The target was a ferric uptake regulator family protein.

Target sequence: METGSLLSEFFRAIQNNPCIGPSHVSFYAALIELQKEKGYKEPIVIKRIEVMSMARIAGISTYHRLLKDLVAGGYIRYEARFDRKGSRVYL

Starting nanobody, numbered sequentially along the chain: QVQLVETGGGLVQAGGSLRLSCAASGNISSIGPMGWFRQAPGKQRELVAAISIRRNTDYADSVKGRFTISRDNTKGSVYLQMNSLKPEDTAVYYCAAIALYEDEGEIRYWGRGTQVTVSS

The two are predicted to dock like this:
Amino acid sequence: METGSLLSEFFRAIQNNPCIGPSHVSFYAALIELQKEKGYKEPIVIKRIEVMSMARIAGISTYHRLLKDLVAGGYIRYEARFDRKGSRVYL
Amino acid sequence: QVQLVETGGGLVQAGGSLRLSCAASGNISSIGPMGWFRQAPGKQRELVAAISIRRNTDYADSVKGRFTISRDNTKGSVYLQMNSLKPEDTAVYYCAAIALYEDEGEIRYWGRGTQVTVSS
Repeated sequence: METGSLLSEFFRAIQNNPCIGPSHVSFYAALIELQKEKGYKEPIVIKRIEVMSMARIAGISTYHRLLKDLVAGGYIRYEARFDRKGSRVYL
Repeated sequence: QVQLVETGGGLVQAGGSLRLSCAASGNISSIGPMGWFRQAPGKQRELVAAISIRRNTDYADSVKGRFTISRDNTKGSVYLQMNSLKPEDTAVYYCAAIALYEDEGEIRYWGRGTQVTVSS
């Protein structure tokens, strides 16, 4: 429902985690924006290229590292699928 | 590195059943979704069935109700139970897997395939 509170909650959650840097924040913010564009639904159905474009991530290896860090820290859940729609993300 | 090996193919009469198995070896913990593709002579390879690490399944319309995909995440195995087989199911069946954090369009691992032949 409220995208502004998601970002505030994320900042609070990462306060004591020095492994989360500006690129992770940009990634998370891009996910919030994509959720809004896709009708505020969960899971967010995403493709890598959408996230990279919005978050201004230039390299595929950087994308995967940031995604892995966000999942490992428990800030998002992620499920790859074979269906042609995309991966599922839960904020 | 992950290696996939298919077994269970063969010749079967129309209306019969086969069970395909795919065993993964190597870094099994890196595997995300798994699935089965098939390629008939003169046709493009097509997705038959897929299963996510959380066991959410997807099937091609042509096999719904007849085929069932399942997986054992501990063993890194995926299975395809094929019932009510038709001659048009004749194809080489390939096991495939995507690494845990890769996108939907990047199939990272392929098996060598197993032949399924359904005679009338």

All structures and effects on binding described here came from computation, and none from experiment.

## Mutant 1: S52→T and E102→R

In the binder's CDR2, S52 hydrogen-bonded to target E79. In CDR3, E102 hydrogen-bonded to target H64 and had a backbone hydrogen bond with Y78. The pair was expected to have no effect on affinity. T52 kept the bond to E79 and R102 the bond to H64, although the link to Y78 was lost. Threonine preserves serine's hydroxyl, and position 102 apparently did not need a negative charge. The starting design remained the parent, the best design so far.

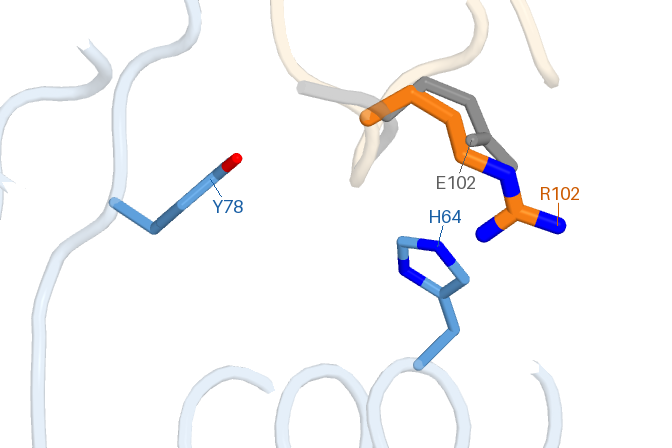
E102→R beside target H64 and Y78, with the old side chain gray, the new one orange and target residues blue. Dashes in these pictures mark polar contacts in a single prediction; only those that persist from model to model count as bonds in the text.

## Mutant 2: A97→E and I107→T

Both CDR3 residues lay by target F82, with A97 grazing the ring and I107 resting against it. Carrying these swaps, the binder was predicted to bind worse than the parent. No reliable pose emerged. Added charge and lost hydrophobic surface could each be unfavorable beside a phenylalanine, but their effects were not separated.

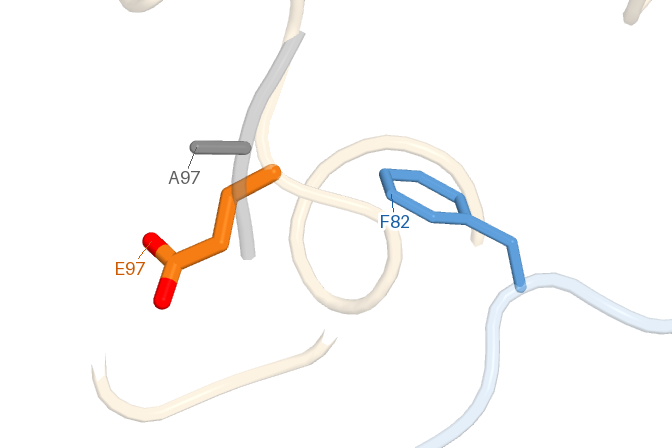
A97→E near target F82, overlaid on the parent's pose.

## Mutant 3: G35→Y

G35, in CDR1, made only glancing contact with target F82. The mutant's engagement with the target likely faded, and its modelled placement was uncertain. Glycine has no side chain, so a tyrosine here may have filled space needed for the target's ring.

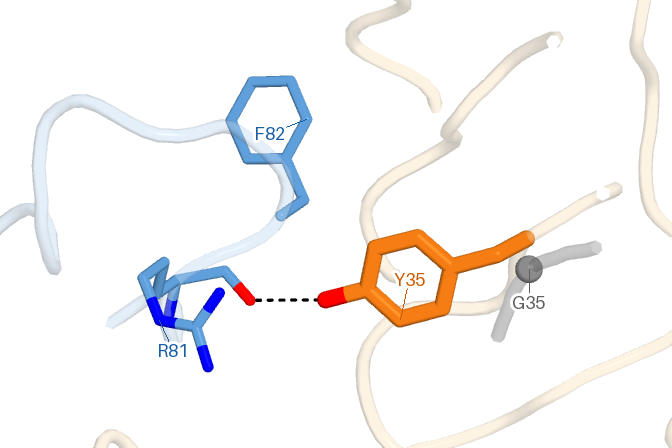
G35→Y with target R81 and F82.

## Mutant 4: Y101→Q

Y101, in CDR3, lay against L67, K68 and V71 of a target helix and Y78 of a strand. In the computational screen, the swap was predicted to weaken binding. The mutant could not be placed with confidence. A flexible, polar glutamine was probably a poor substitute for a broad ring on this largely nonpolar patch.

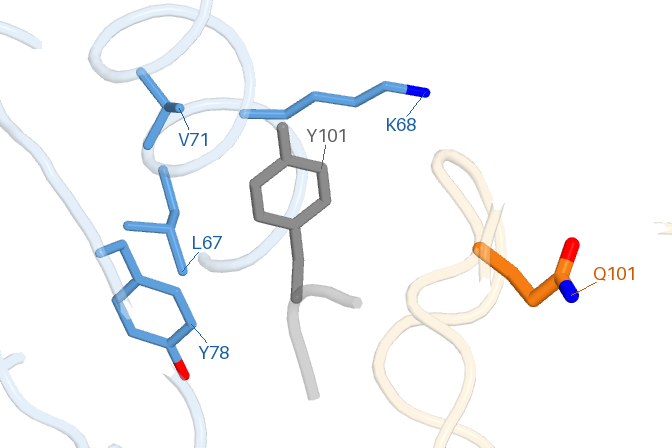
Y101→Q near target L67, K68, V71 and Y78, overlaid on the parent's pose.

## Mutant 5: P33→M and D103→E

P33, in CDR1, contacted the target loop at A80, R81 and F82. D103, in CDR3, formed a salt bridge with target R48 and hydrogen bonds to its backbone and to S87. Assessed against the target, the mutant showed no change in predicted affinity and was not kept. M33 covered the same loop residues. E103 retained the bond to the R48 backbone and reached K47, but gave up the salt bridge and the S87 bond, suggesting that these were dispensable or compensated.

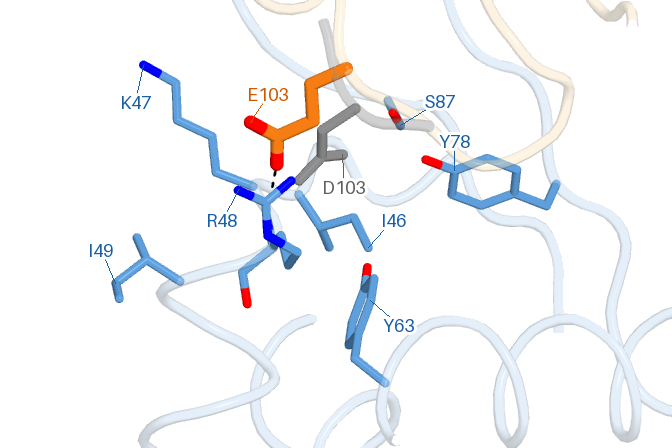
D103→E among target residues including K47, R48 and S87.

## Mutant 6: G35→V and D103→T

Binder G35 sat at the edge of target F82, while D103 bonded to target R48 and S87. With these swaps, the binder appeared in the model to bind less tightly. Its pose was unresolved. Valine may have crowded F82, as proposed for tyrosine, but the loss of the acid at 103 could also have contributed.

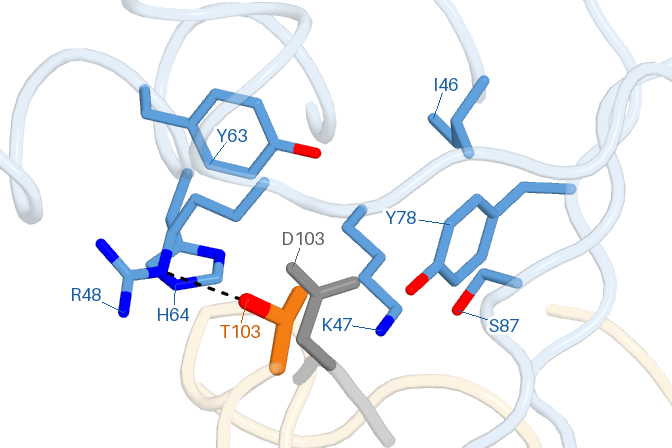
D103→T among target residues including R48, Y78 and S87.

## Mutant 7: R54→K and D103→T

R54, in CDR2, lay along target R77 and E79, its positive charge close to that of R77. D103 was paired with target R48. The predicted effect on affinity was detrimental, and no dependable pose was found. Lysine left the like-charge pairing in place, while threonine removed an attractive one. D103→T was now common to two weaker mutants, although it was never tested alone.

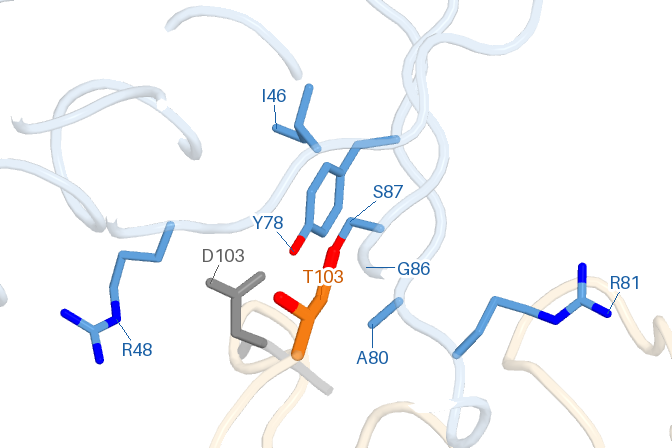
D103→T with nearby target residues including R48, R81 and S87.

## Mutant 8: A96→W

A96, at the base of CDR3, just brushed target F82. Carrying tryptophan there, the binder was expected to bind worse than the parent. The model gave it no settled position. As at G35, light contact did not imply spare room: the large ring probably obstructed F82 or disturbed the binder's own packing.

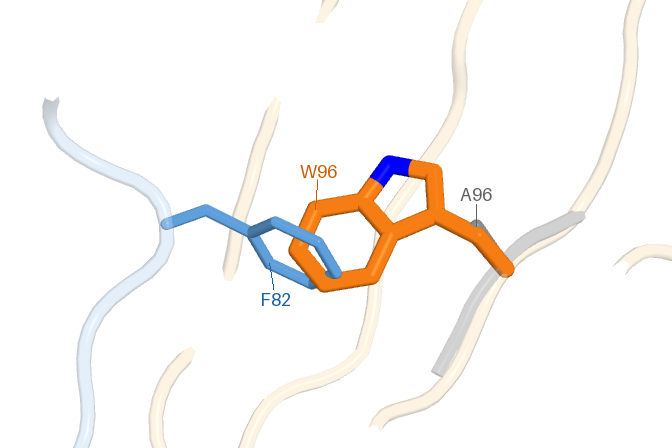
A96→W near target F82, overlaid on the parent's pose.

## Mutant 9: D58→N and Y101→I

D58, in CDR2, sat near the like charge of target D83, and Y101 covered target L67, K68, V71 and Y78. The mutant's hold on the target likely weakened, with no trustworthy pose predicted. Any relief from removing the charge was evidently insufficient. Together with Y101→Q, this hinted that the pose needed a ring at 101, though D58→N may have carried its own cost.

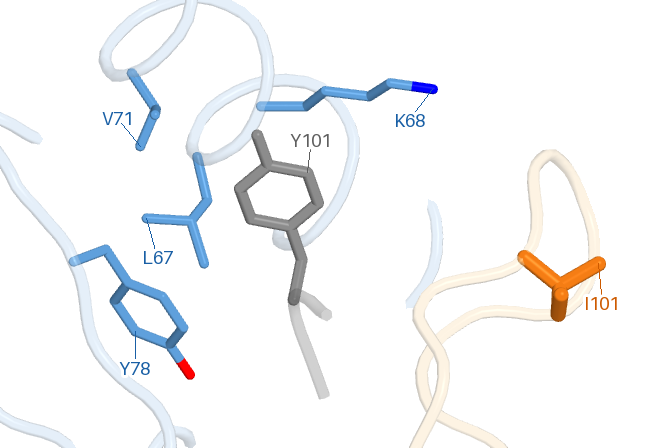
Y101→I near target L67, K68, V71 and Y78, overlaid on the parent's pose.

## Mutant 10: E102→F

Binder E102 had hydrogen bonds with target H64 and Y78. The screen predicted that this swap would leave binding unchanged, and the parent stayed. F102 rested on H64 without either bond, while binder E106 picked up a hydrogen bond to H64, perhaps compensating. Acidic, basic and aromatic side chains had all been tolerated at 102.

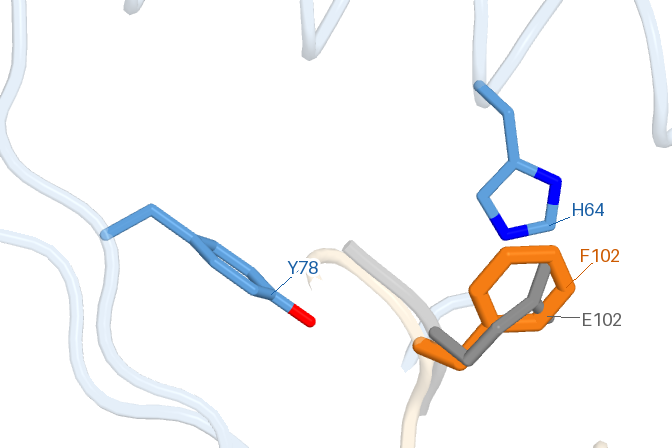
E102→F beside target H64 and Y78.

## Mutant 11: G32→N and R54→Y

G32, in CDR1, had no stable contact with the target. R54 lay on the target strand at R77 and E79, close to the positive charge of R77. The mutant showed a large gain in predicted affinity and became the parent.

N32 hydrogen-bonded to the backbone of target Y78 and touched E79. Y54 kept the packing on R77 and E79 without the charge repulsion. Elsewhere, binder N56 gained a hydrogen bond to target Y90, and D58 a salt bridge with R88. A new backbone anchor and a neutral ring beside arginine were both plausible benefits, but neither swap could be credited alone.

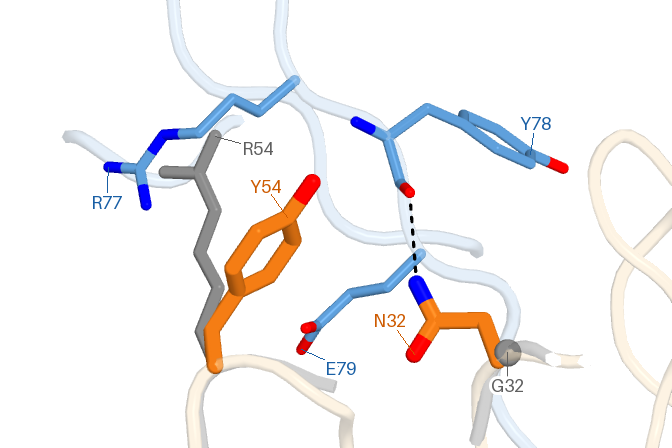
R54→Y and G32→N by target R77, Y78 and E79, with the old binder overlaid on the new pose.

## Mutant 12: N32→Q and A97→N

Binder N32 bonded to the backbone of target Y78, and A97 lay at the fringe of F82. With these swaps, the binder appeared to bind far less tightly in the model. No convincing pose remained. Glutamine's extra methylene may have carried the amide past its partner, or asparagine may have been too large and polar at 97.

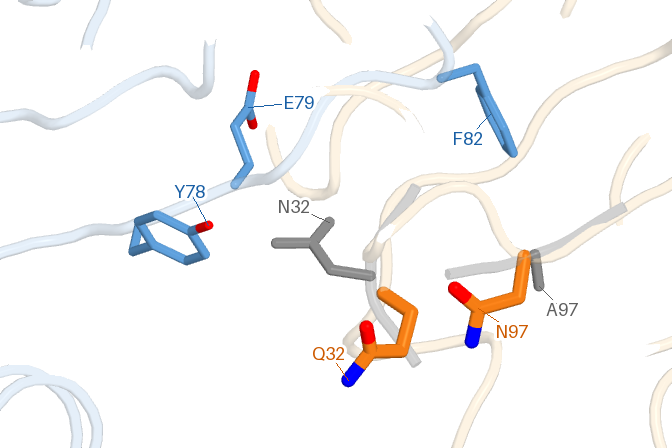
N32→Q and A97→N near target Y78, E79 and F82, overlaid on the parent's pose.

## Mutant 13: E104→S

E104, in CDR3, contacted target R84 and G86 and hydrogen-bonded to S87. The predicted effect on affinity was beneficial, and the swap was carried forward. S104 kept the S87 bond and added hydrogen bonds to the backbone of R81 and G86. The short side chain probably fitted closer into the target loop, where a hydroxyl can donate a bond to backbone carbonyls and a carboxylate cannot.

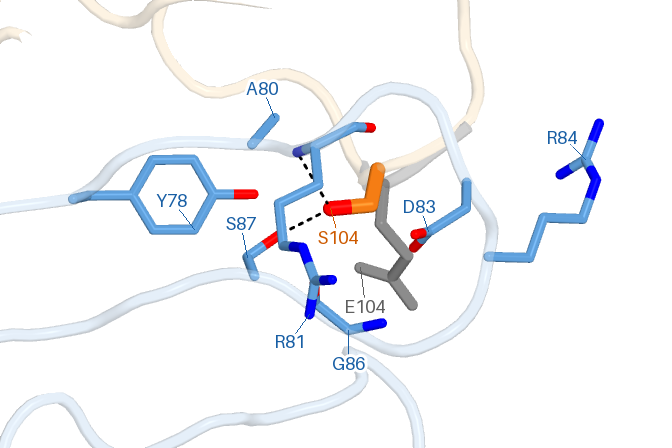
E104→S among target residues including R81, R84, G86 and S87.

## Mutant 14: P33→T and G105→P

In this parent, P33 rested on target A80 and F82, while G105 in CDR3 made backbone-to-backbone hydrogen bonds with R81 and D83. Carrying both swaps, the binder was predicted to bind better, and it became the new parent.

The pose shifted. T33 hydrogen-bonded to the backbone of A80 and still touched F82, while P105 now lay against I60 and H64 on a target helix. Binder N32 and Y54 gained bonds to the backbone of A80 and Y78, respectively, and Y101 lost its packing on K68. Proline lacks a backbone NH and restricts loop shape, so it may have redirected CDR3 as threonine added a polar anchor. Their separate contributions were unknown.

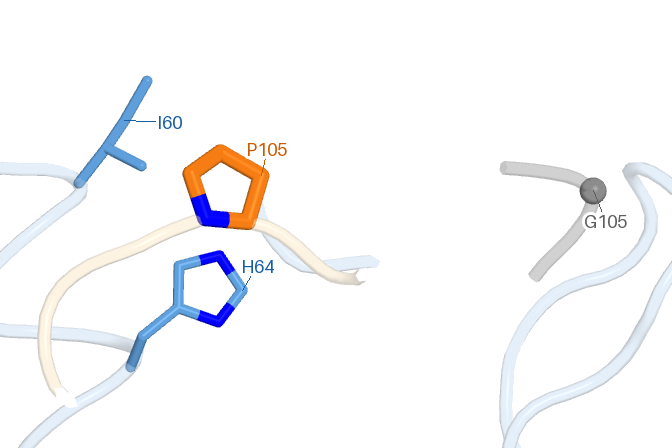
G105→P by target I60 and H64, with the old binder overlaid on the new pose.

## Mutant 15: D58→P

Binder D58 now formed salt bridges with target R81 and R88. The mutant's engagement with the target was expected to fade. P58 only skimmed R81. Losing the charge pairing was the likeliest cause, although proline may also have strained the binder's backbone.

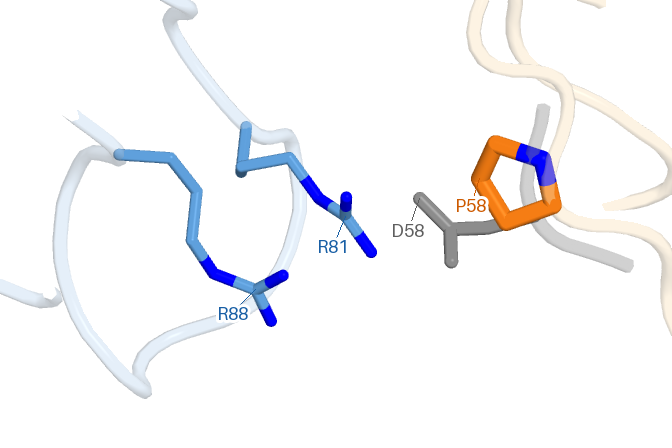
D58→P beside target R81 and R88.

## Mutant 16: Y101→F and R108→K

Y101 now had only marginal contact with target H64 and K68. R108, also in CDR3, lay on target F82 and hydrogen-bonded to the backbone of R81 and F82. The screen predicted essentially unchanged binding, and the swaps were not kept. F101 grazed K68, and K108 grazed F82 without the hydrogen bonds. Little change at 101 suited its now peripheral position, but the contacts did not explain why the losses at 108 were tolerated.

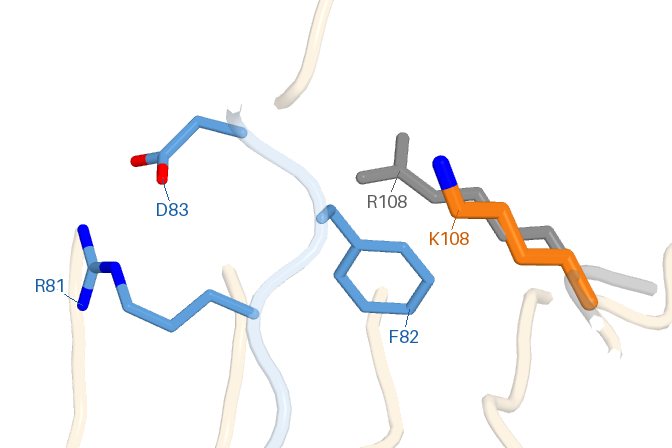
R108→K beside target R81, F82 and D83.

## Mutant 17: A97→T and P105→R

Binder A97 bordered target F82, and P105 rested on I60 and H64. The mutant showed a large loss in predicted affinity and could not be positioned reliably. Arginine may have loosened the loop and forfeited proline's compact fit on the helix. Alternatively, threonine may have been too bulky: every mutant that enlarged A97 fared worse, though each also carried another swap.

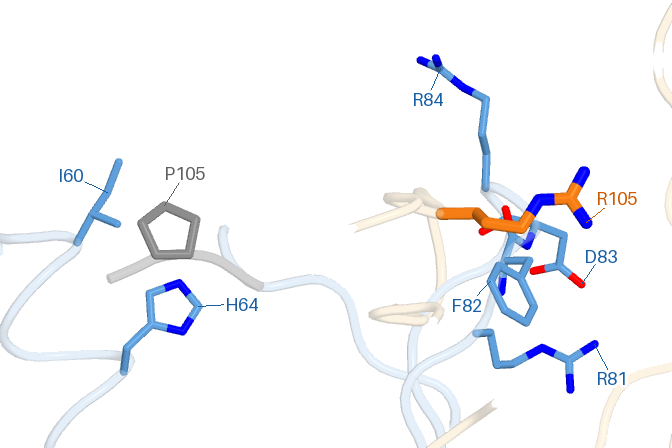
P105→R near target residues including I60, H64 and F82, overlaid on the parent's pose.

## Mutant 18: S52→K and I98→D

Binder S52 hydrogen-bonded to target E79, and I98 in CDR3 lay against A80, R81 and F82. With these swaps, the modelled binder appeared to bind much less tightly, and its pose was uncertain. Each new charge had an opposite one nearby on the target, yet this was not enough. Lysine may have been too long for a site that accepted serine and threonine, and aspartate is costly to bury beside an aromatic ring.

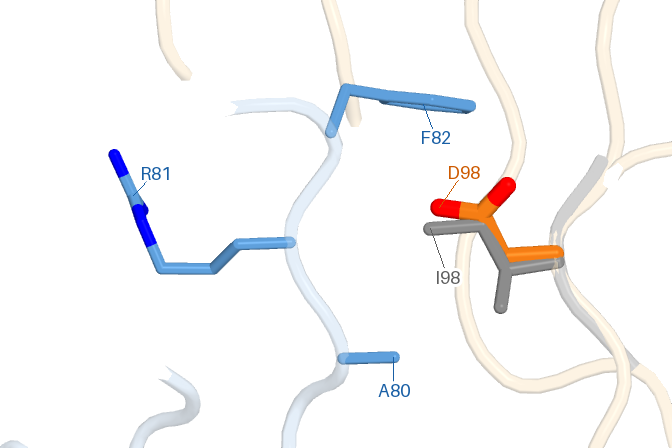
I98→D near target A80, R81 and F82, overlaid on the parent's pose.

## Mutant 19: I98→D and L100→D

These hydrophobic CDR3 residues met neighboring parts of the target, I98 at A80, R81 and F82, and L100 at Y78. The predicted effect on affinity was strongly detrimental. D98 kept only F82, and D100 scarcely reached Y78. Binder Y54 also lost its packing on Y78, S104 its bond to H64, and P105 its contact with I60. Replacing nonpolar surface with closely spaced negative charges probably unsettled the loop, although neither swap was isolated.

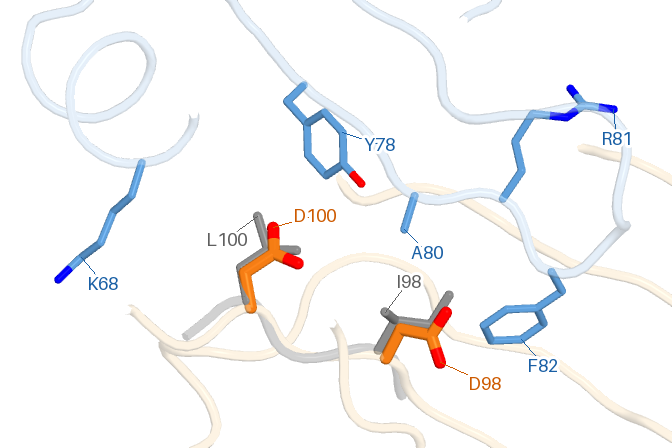
I98→D and L100→D with target K68, Y78, A80, R81 and F82.

## The final design

The best design was mutant 14, which combined G32→N, P33→T, R54→Y, E104→S and G105→P. It was predicted to bind far better than the starting nanobody, with a confidently modelled interface.

Final sequence: QVQLVETGGGLVQAGGSLRLSCAASGNISSINTMGWFRQAPGKQRELVAAISIYRNTDYADSVKGRFTISRDNTKGSVYLQMNSLKPEDTAVYYCAAIALYEDSPEIRYWGRGTQVTVSS

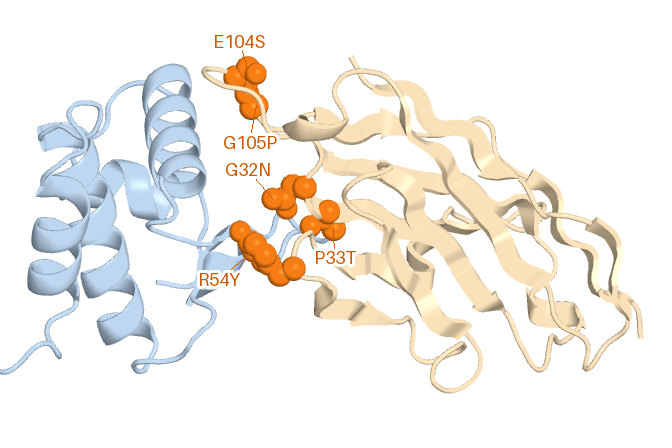
The whole final complex, with the target pale blue, the binder pale orange and side chains that differ from the start as orange spheres.

## What the target wants from a binder

The predictions favored a close, largely nonpolar seat for target F82, formed by binder T33, F37, A50, A96, I98 and R108. They favored keeping the nearby positions 35, 96 and 97 small, and 98 and 100 hydrophobic, with L100 against target Y78.

Along the target stretch from R77 to A80, the preferred partners were neutral hydrogen-bonding residues. Binder N32, T33 and Y54 engaged the backbone, with the ring of Y54 lying against R77, while S52 and N56 met E79. An acid at binder position 58 suited target R81 and R88. In CDR3, serine was favored over glutamate at 104, and proline at 105 accompanied the final pose against target I60 and H64. Position 102 was permissive in the starting pose, whereas 101 was sensitive there and became peripheral after the shift.

The predictions argued against bulk or new charge around target F82, acids in place of the hydrophobic CDR3 residues, and proline in place of the acid at 58. Many of these preferences rested on paired swaps and were less certain than those tested singly.